# A nanobody against an Actinomadura carrier domain

The target is a carrier domain-containing protein from *Actinomadura*, possibly represented here by a single domain. The nanobody's site spans helices and adjoining loops, where aliphatic side chains lie among acidic and small polar ones.

Target sequence: MSNAELGTADEFLTEMEDIYADLKQVRRSIRLGDVIAKDLGVDSLDALEMLVVLENTYGVTLVGNPQVAAVETVGDLHTLLGALTGARA

Starting nanobody: QVQLVESGGGLVQAGGSLRLSCAASESISSLLAMGWFRQAPGPEREFVATIVMRSGSTYYRNSVKGRFTISRDNAKNTVYLQMNNMKPEDTAVYYCAAMSPGENPLNLLPDYWGQGTQVTVSS

Structure prediction before any mutation:
């Protein structure tokens, strides 16, 4: 099983909408400016599942990564994934 | 404060099995999650498996799914990692870790770590 390549911001938003639907059992539109905890209502358990899904998708370290603590918005998360996937090359 | 003590590490042939234990010094019922991380020579410490204390839900790194199982015994304040069909790439120091609920939901840094137990898989 190979790691996925990180897509554009718009492709990532679609991916986040699918993850959110699995977490919350409802669909909604997601924007880069949405604050993950506040605007999406993601609690610690939601975050754990979300980060495990993304970690497994991209082959990066997110659970236990101190850089994740600085992530507030969906856009911040996409930027961090870009840095992590770029660095492993 | 919670102390975590791992046991069960050792040397195993490829295809073999080991079971790791992690005993907590105090009740684990207030923790968000417990889990296992591993650190091989060179690579960074990586997530292996976690169990949510309240629900029992489990999550795994893809490379161990179907081979490793995390479980718990709340009465003994103990978490286990059953490792089957082991491969040389599983060779690492395995660390037990525990997370408390925090103010920032995305900050999933473990609050407590064990001392680590060596697992070596020979081909």
């Amino acid at each position: 099983m190979s790691n996925a390549e990180l897509g554009t911001a718009d492709e990532f938003l679609t991916e986040m909408e699918d993850i959110y639907a699995d977490l919350k059992q409802v669909r909604r539109s997601i924007r880069l400016g949405d604050v993950i905890a506040k605007d999406l209502g993601v609690d610690s358990l939601d975050a754990l599942e979300m980060l495990v899904v993304l970690e497994n998708t991209y082959g990066v370290t997110l659970v236990g990564n101190p850089q994740v603590a600085a992530v507030e918005t969906v856009g911040d998360l996409h930027t961090l994934l870009g840095a992590l996937t770029g660095a492993r090359a | 404060q919670v102390q975590l003590v791992e046991s069960g590490g050792g040397l195993v042939q490829a295809g073999g099995s080991l079971r790791l234990s992690c005993a907590a010094s105090e009740s684990i019922s207030s923790l968000l999650a417990m889990g296992w991380f591993r650190q091989a020579p060179g690579p960074e410490r990586e997530f292996v498996a976690t169990i949510v204390m309240r629900s029992g839900s489990t999550y795994y790194r893809n490379s161990v799914k179907g081979r490793f199982t995390i479980s718990r015994d709340n009465a003994k304040n103990t978490v286990y990692l059953q490792m089957n069909n082991m491969k040389p790439e599983d060779t690492a120091v395995y660390y037990c870790a525990a997370m408390s609920p925090g103010e920032n939901p995305l900050n999933l840094l473990p609050d407590y770590w064990g001392q680590g137990t060596q697992v070596t898989v020979s081909s």

The helical part of the site presents target L45, L48 and V52 beside target E49 and E55, while a loop carries target V63, G64, N65 and P66. Target residues are always labelled as such; all others belong to the nanobody. Numbering runs sequentially along each chain and follows no antibody scheme.

All structures and effects on binding are computed, so they are plausible estimates rather than measurements. Each variant is made from the incumbent, the best design so far, and compared with it.

## Variant 1: V52L/L106D

V52 in CDR2 rests on target L45, and L106 in CDR3 lies against target I36 and V71. With both replaced, predicted affinity falls sharply.

L52 only grazes the helix, D106 merely brushes target A37, and T50 and Y59 lose target L48. Placing a carboxylate at a nonpolar patch is probably costly, although the longer L52 may also disturb the fit.

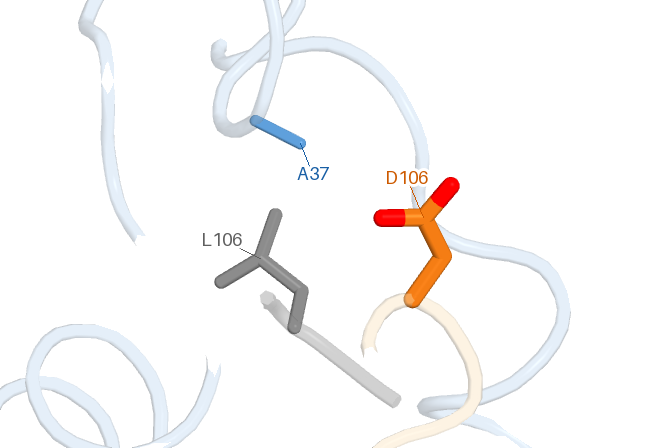
L106D near target A37, with the old binder laid onto the new pose, the old side chain in gray, the new in orange and the target in blue. Here and below, any dashes link polar atoms that lie close in one sampled model; the text goes by what most predictions agree on, which may be fewer bonds.

## Variant 2: Y59L/N107F

Y59 in CDR2 covers target L48, E49 and V52 and hydrogen-bonds to the glutamate; N107 in CDR3 touches target A69. The variant is predicted to bind worse.

L59 loses the hydrogen bond and target V52, while F107 adds target N65, P66 and V68. The wider CDR3 contact may fail to repay the loss of tyrosine, or may itself be unfavorable.

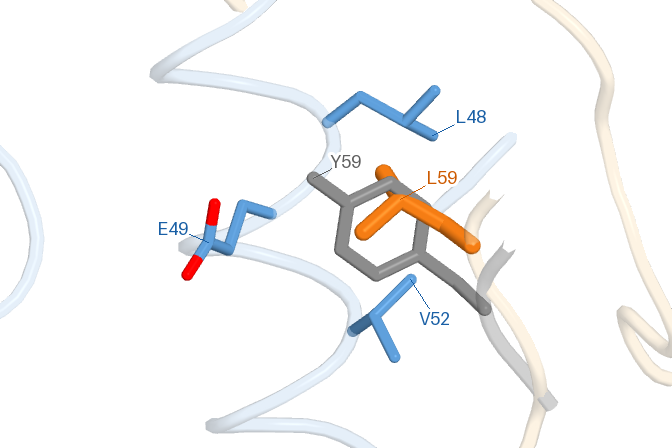
Y59L beside target L48, E49 and V52.

## Variant 3: L32I/R54P/L108Y

L32 in CDR1 meets target S44 and L45, R54 in CDR2 grazes target L45, and L108 in CDR3 sits against target A47, L48 and L51. Predicted binding is much weaker.

No reliable pose emerges, so contacts cannot explain the result. Crowding by tyrosine and backbone restriction by proline are both possible.

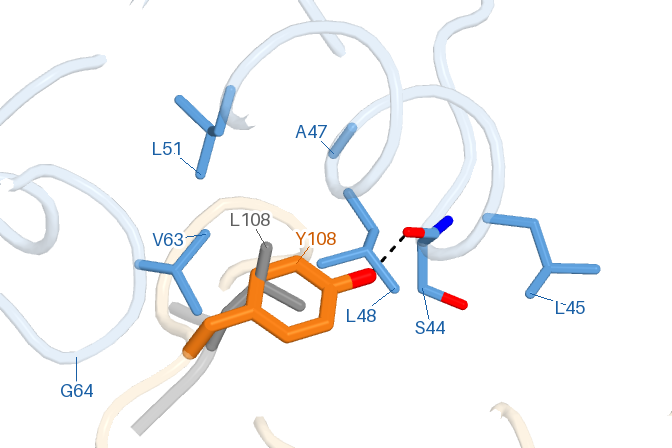
L108Y with target A47, L48, L51 and their neighbors.

## Variant 4: L109W

L109 in CDR3 lies on the loop at target G64 and P66. With tryptophan here, predicted affinity falls.

W109 keeps both partners and adds target N65. The extra contact brings no net benefit, perhaps because this loop accommodates a large, rigid ring poorly.

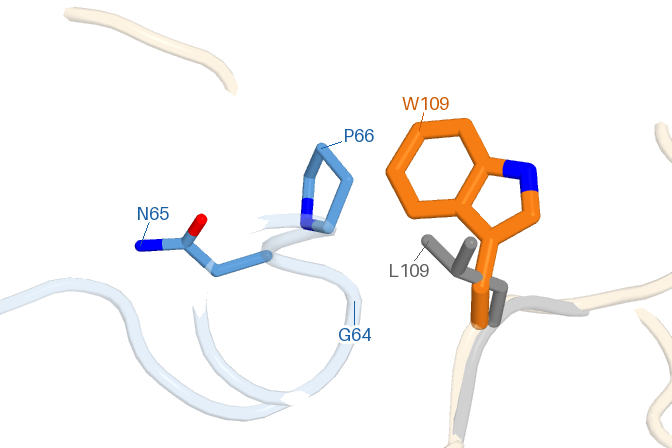
L109W against target G64, N65 and P66.

## Variant 5: S57R/N107D

S57 in CDR2 has no stable partner, and N107 touches target A69. Predicted affinity rises, and this variant replaces the starting design as the incumbent.

R57 forms a salt bridge with target E49, while D107 stays on target A69. Pairing a cation with this acidic residue is a plausible source of the gain, though the variant cannot separate the two mutations.

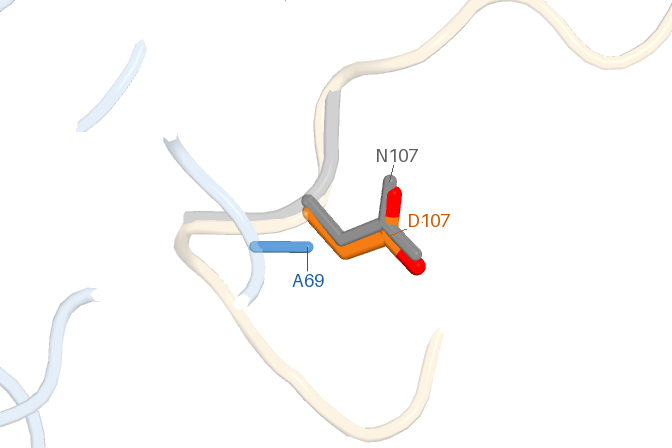
N107D beside target A69.

## Variant 6: R54K/S100R/D107N

Neither R54 nor the CDR3 residue S100 holds a steady contact in the incumbent; D107 meets target A69. Predicted binding is essentially unchanged, and the incumbent stays.

K54 and R100 find no lasting partner, and N107 keeps target A69. Positive charge without a specific partner seems to offer little, even against an acidic target.

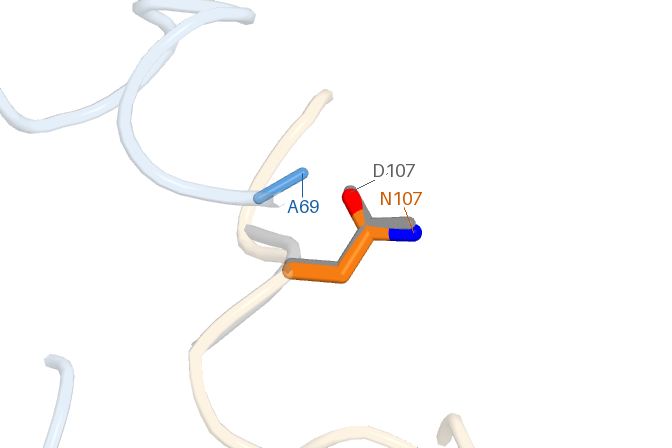
D107N beside target A69.

## Variant 7: T50Y/V52M

In CDR2, T50 touches target L48 and V52 touches target L45. With both enlarged, the nanobody is predicted to bind far worse.

Y50 additionally reaches target V63, and M52 target L48. These added contacts do not explain the loss, but compact residues may be needed for the helix to seat comfortably.

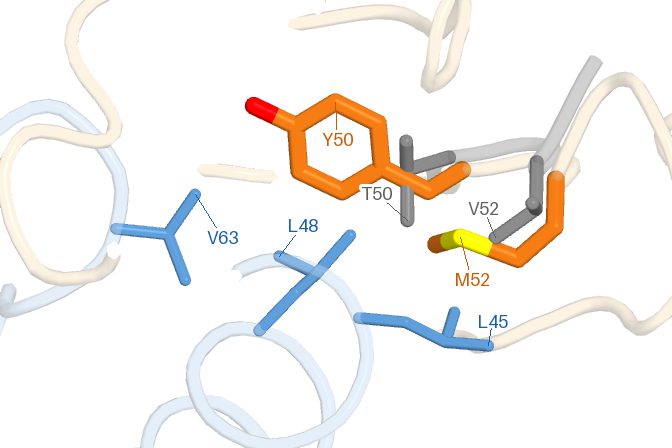
T50Y/V52M with target L45, L48 and V63.

## Variant 8: L109V

In the incumbent, L109 rests on target G64. Shortening it to valine makes predicted binding stronger, and the mutation is carried forward.

V109 lies against target P66 instead. A compact, branched hydrocarbon may fit the proline ring more easily than leucine or tryptophan does.

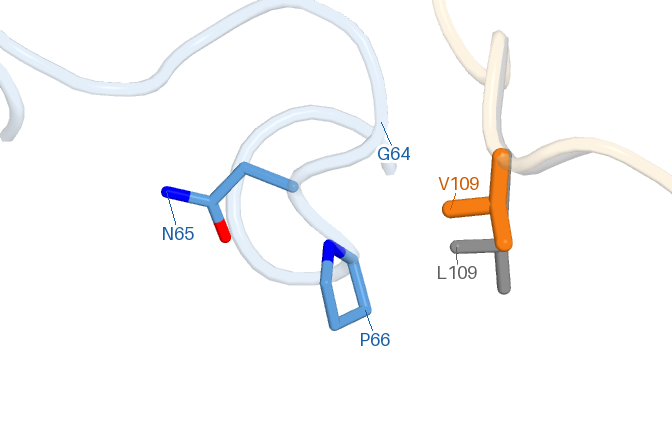
L109V against target G64, N65 and P66.

## Variant 9: D107W/V109F

Aromatic rings replace D107, on target A69, and V109, on target P66. Predicted affinity falls steeply.

W107 adds target P66 and F109 target G64. L108 gains target L51 and a backbone hydrogen bond to target G64, but N104 loses its hydrogen bond to target A69. The added bulk probably shifts CDR3 into a poorer arrangement.

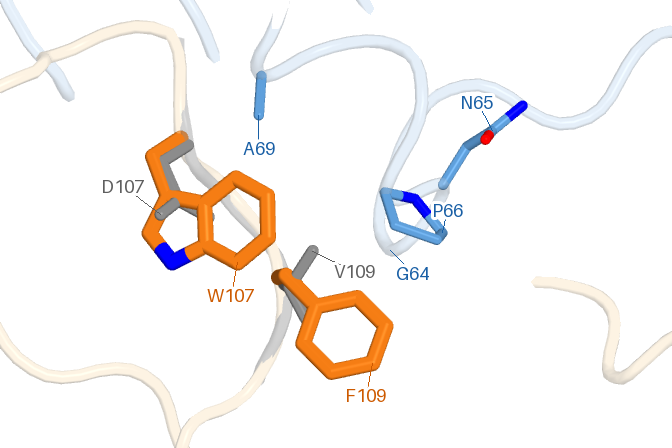
D107W/V109F with target G64, N65, P66 and A69.

## Variant 10: N104G

N104 in CDR3 hydrogen-bonds to the backbone of target A69. Without its side chain, predicted binding is weaker.

G104 lacks that bond and only skims target S44. The likely cost is a lost polar anchor, perhaps compounded by the flexibility of glycine.

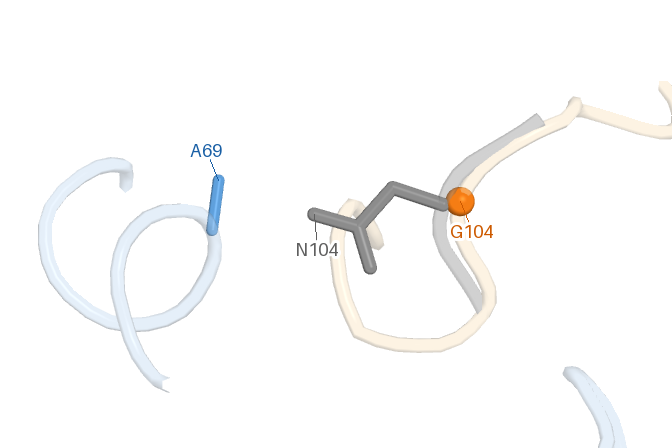
N104G near target A69.

## Variant 11: V52I/L108I/V109T

V52 contacts target L45, L108 target A47 and L48, and V109 target P66. The triple mutant is predicted to bind much worse.

I52 keeps its partner, I108 trades target A47 for a backbone hydrogen bond to target G64, and T109 has no persistent contact. Y59 also loses target L48. Modest changes in branching and polarity appear to matter, though no single mutation can be blamed.

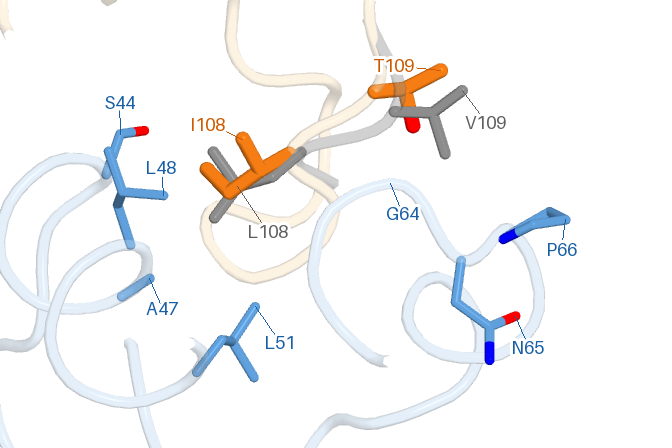
L108I/V109T with target residues including A47, L48, G64 and P66.

## Variant 12: R57L/P105S/L106I

R57 pairs with target E49; in CDR3, P105 lies on target A37 and D43, and L106 on target I36 and V71. Predicted affinity falls a long way.

The salt bridge disappears, as does the bond from N104 to target A69. S105 hydrogen-bonds to the backbone of target V42, and I106 leaves target V71 while adding target A47, M50, L51 and V68. These gains apparently cannot offset the lost polar links and proline rigidity.

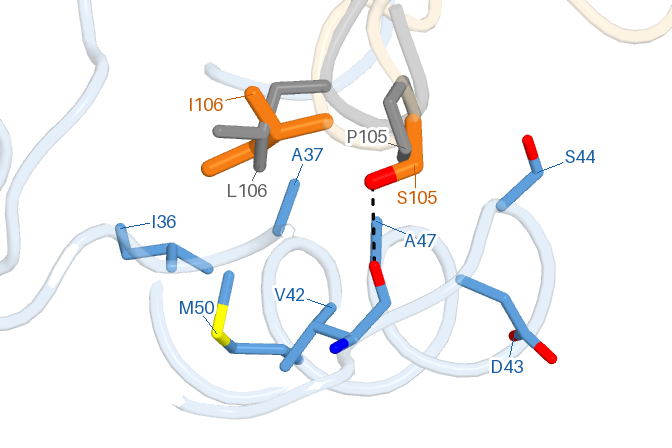
P105S/L106I with target residues including I36, A37, V42, D43 and M50.

## Variant 13: L32F/M99I/G102S

L32 meets target S44 and L45; in CDR3, M99 grazes target V63 and G102 has no regular partner. The variant is predicted to bind better and becomes the incumbent.

F32 extends to target L48, and Y59 gains target L45. I99 makes no steady contact, and S102 only brushes target S44. Fuller coverage of the helix's leucines is a reasonable explanation, but the CDR3 mutations may contribute through loop shape.

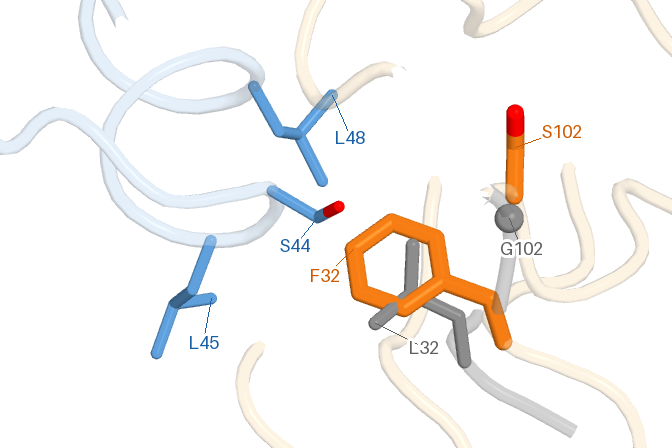
L32F/G102S with target S44, L45 and L48.

## Variant 14: L108V

L108 sits against target A47 and L48. With valine in its place, predicted binding is weaker.

V108 moves to target L51 and V63 and forms a backbone hydrogen bond with target G64. Leucine's reach to its original partners seems worth more than these replacements.

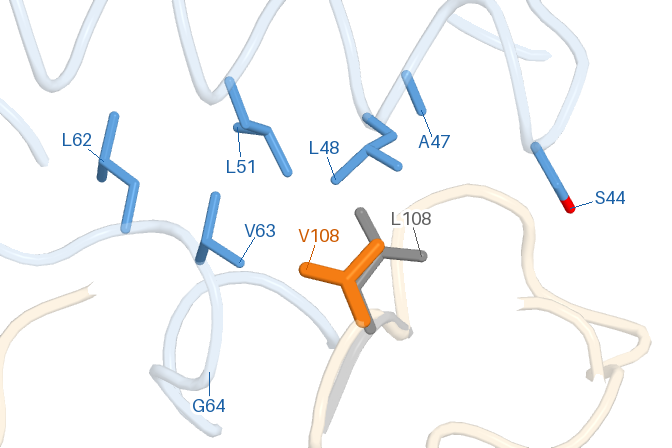
L108V among target residues including A47, L48, L51, V63 and G64.

## Variant 15: L106D/L108S/V109H

L106 contacts target I36 and V71, L108 target A47 and L48, and V109 target P66. When all three become polar, predicted affinity falls heavily.

D106 and S108 scarcely reach the target, although H109 lies on target G64 and P66. N104 and D107 both lose target A69. Removing the nonpolar face of CDR3 probably loosens much of the loop.

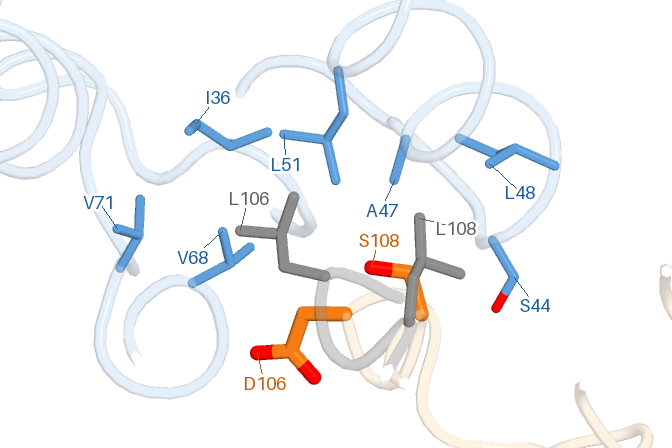
L106D/L108S with target residues including I36, A47, L48, L51 and V71.

## Variant 16: D107N

D107, which touches target A69, reverts to asparagine on its own. Predicted affinity holds about level, and the incumbent keeps aspartate.

N107 makes the same contact, so the charge here seems unimportant. By inference, S57R supplies the gain in variant 5.

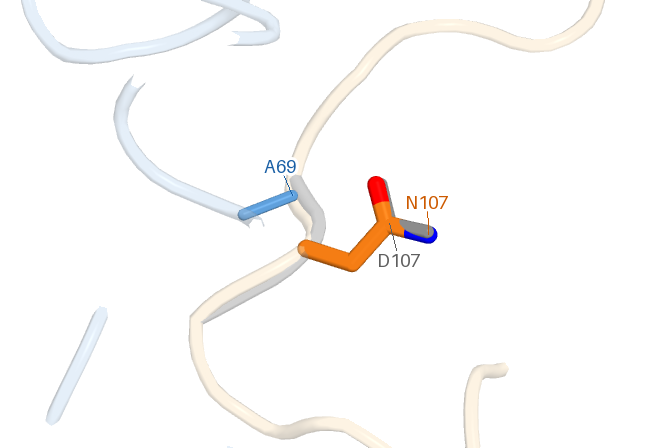
D107N next to target A69.

## Variant 17: S102H/L106W/V109Y

S102 skims target S44, L106 meets target I36 and V71, and V109 meets target P66. The nanobody with all three enlarged is predicted to bind worse.

H102 remains peripheral, W106 adds target A47, M50, L51 and V68, and Y109 adds target G64, while D107 loses target A69. Bulk at 109 may be responsible, as in variant 4, leaving the effect of W106 uncertain.

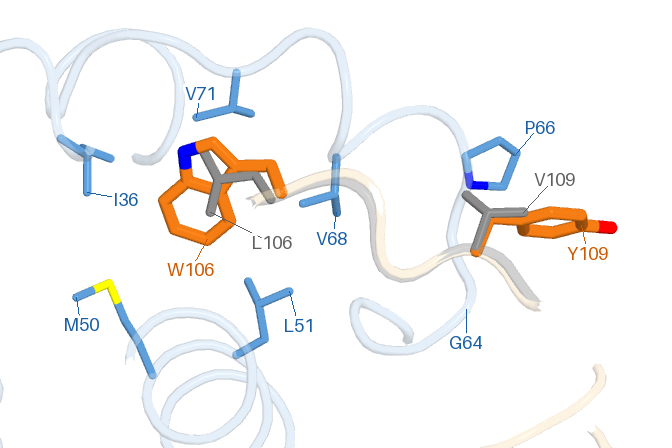
L106W/V109Y with target I36, M50, L51, G64, P66, V68 and V71.

## Variant 18: L108P

Proline replaces L108, the partner of target A47 and L48. Predicted binding is far weaker.

P108 instead contacts target L51, V63 and V68, and backbone hydrogen bonds link P108 to target G64 and L106 to target A69. As with valine, the original packing is lost; proline's constrained backbone may explain the larger penalty.

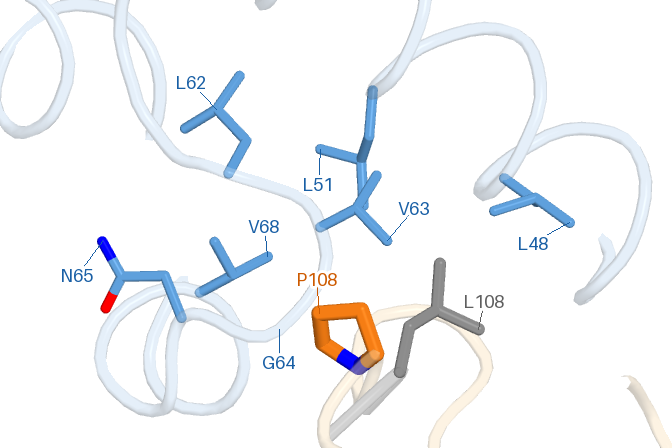
L108P among target residues including L48, L51, V63, G64 and V68.

## Variant 19: F32V/V52I

F32 covers target S44, L45 and L48, and V52 touches target L45. Predicted affinity falls greatly.

V32 retains only glancing contact, and although I52 adds target L48, Y59 loses target L45 and L48. Reduced aromatic coverage is a likely cause, but crowding by isoleucine could contribute.

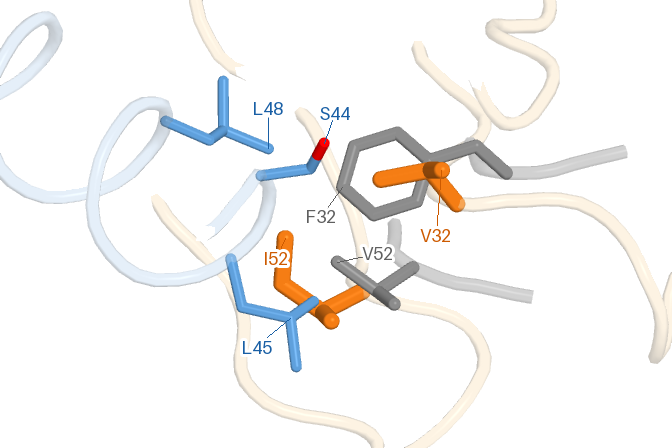
F32V/V52I with target S44, L45 and L48.

## What the target wants from a binder

The best design is variant 13, which carries L32F/S57R/M99I/G102S/N107D/L109V relative to the start. It is predicted to bind far better than the starting nanobody, and its interface is modelled with confidence.

Final nanobody: QVQLVESGGGLVQAGGSLRLSCAASESISSLFAMGWFRQAPGPEREFVATIVMRSGRTYYRNSVKGRFTISRDNAKNTVYLQMNNMKPEDTAVYYCAAISPSENPLDLVPDYWGQGTQVTVSS

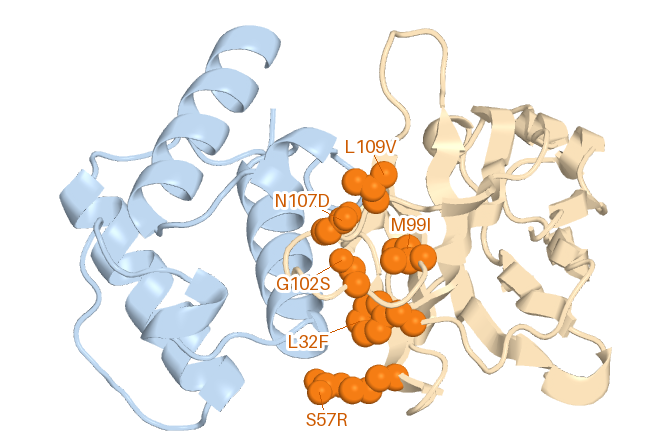
The final complex, with the target in pale blue, the nanobody in pale orange and side chains that differ from the start as orange spheres.

On the helical face, the predictions favor aromatic residues at 32 and 59 covering target L45 and L48, with arginine at 57 pairing with target E49. Compact T50 and V52 complete this surface. Every variant that enlarges either has much lower predicted affinity, though always with more than one mutation. Framework F37, F47, Y60 and N62 also contact the target, but their preferences are untested.

In CDR3, the predictions favor N104 for its hydrogen bond to target A69, leucine at 108 against target A47 and L48, and a small nonpolar valine at 109 against target P66. Single mutations support all three. P105 and a hydrophobic residue at 106, facing target I36 and V71, have support only from combined mutations. Position 107 accepts aspartate or asparagine about equally.

The changes to avoid, on these predictions, are polar replacements across the hydrophobic face of CDR3, shortening or constraining L108, and large rings at 109. Many variants with weaker predicted binding gain contacts or backbone hydrogen bonds, so the fit of each side chain appears to matter more than how much of the target it touches.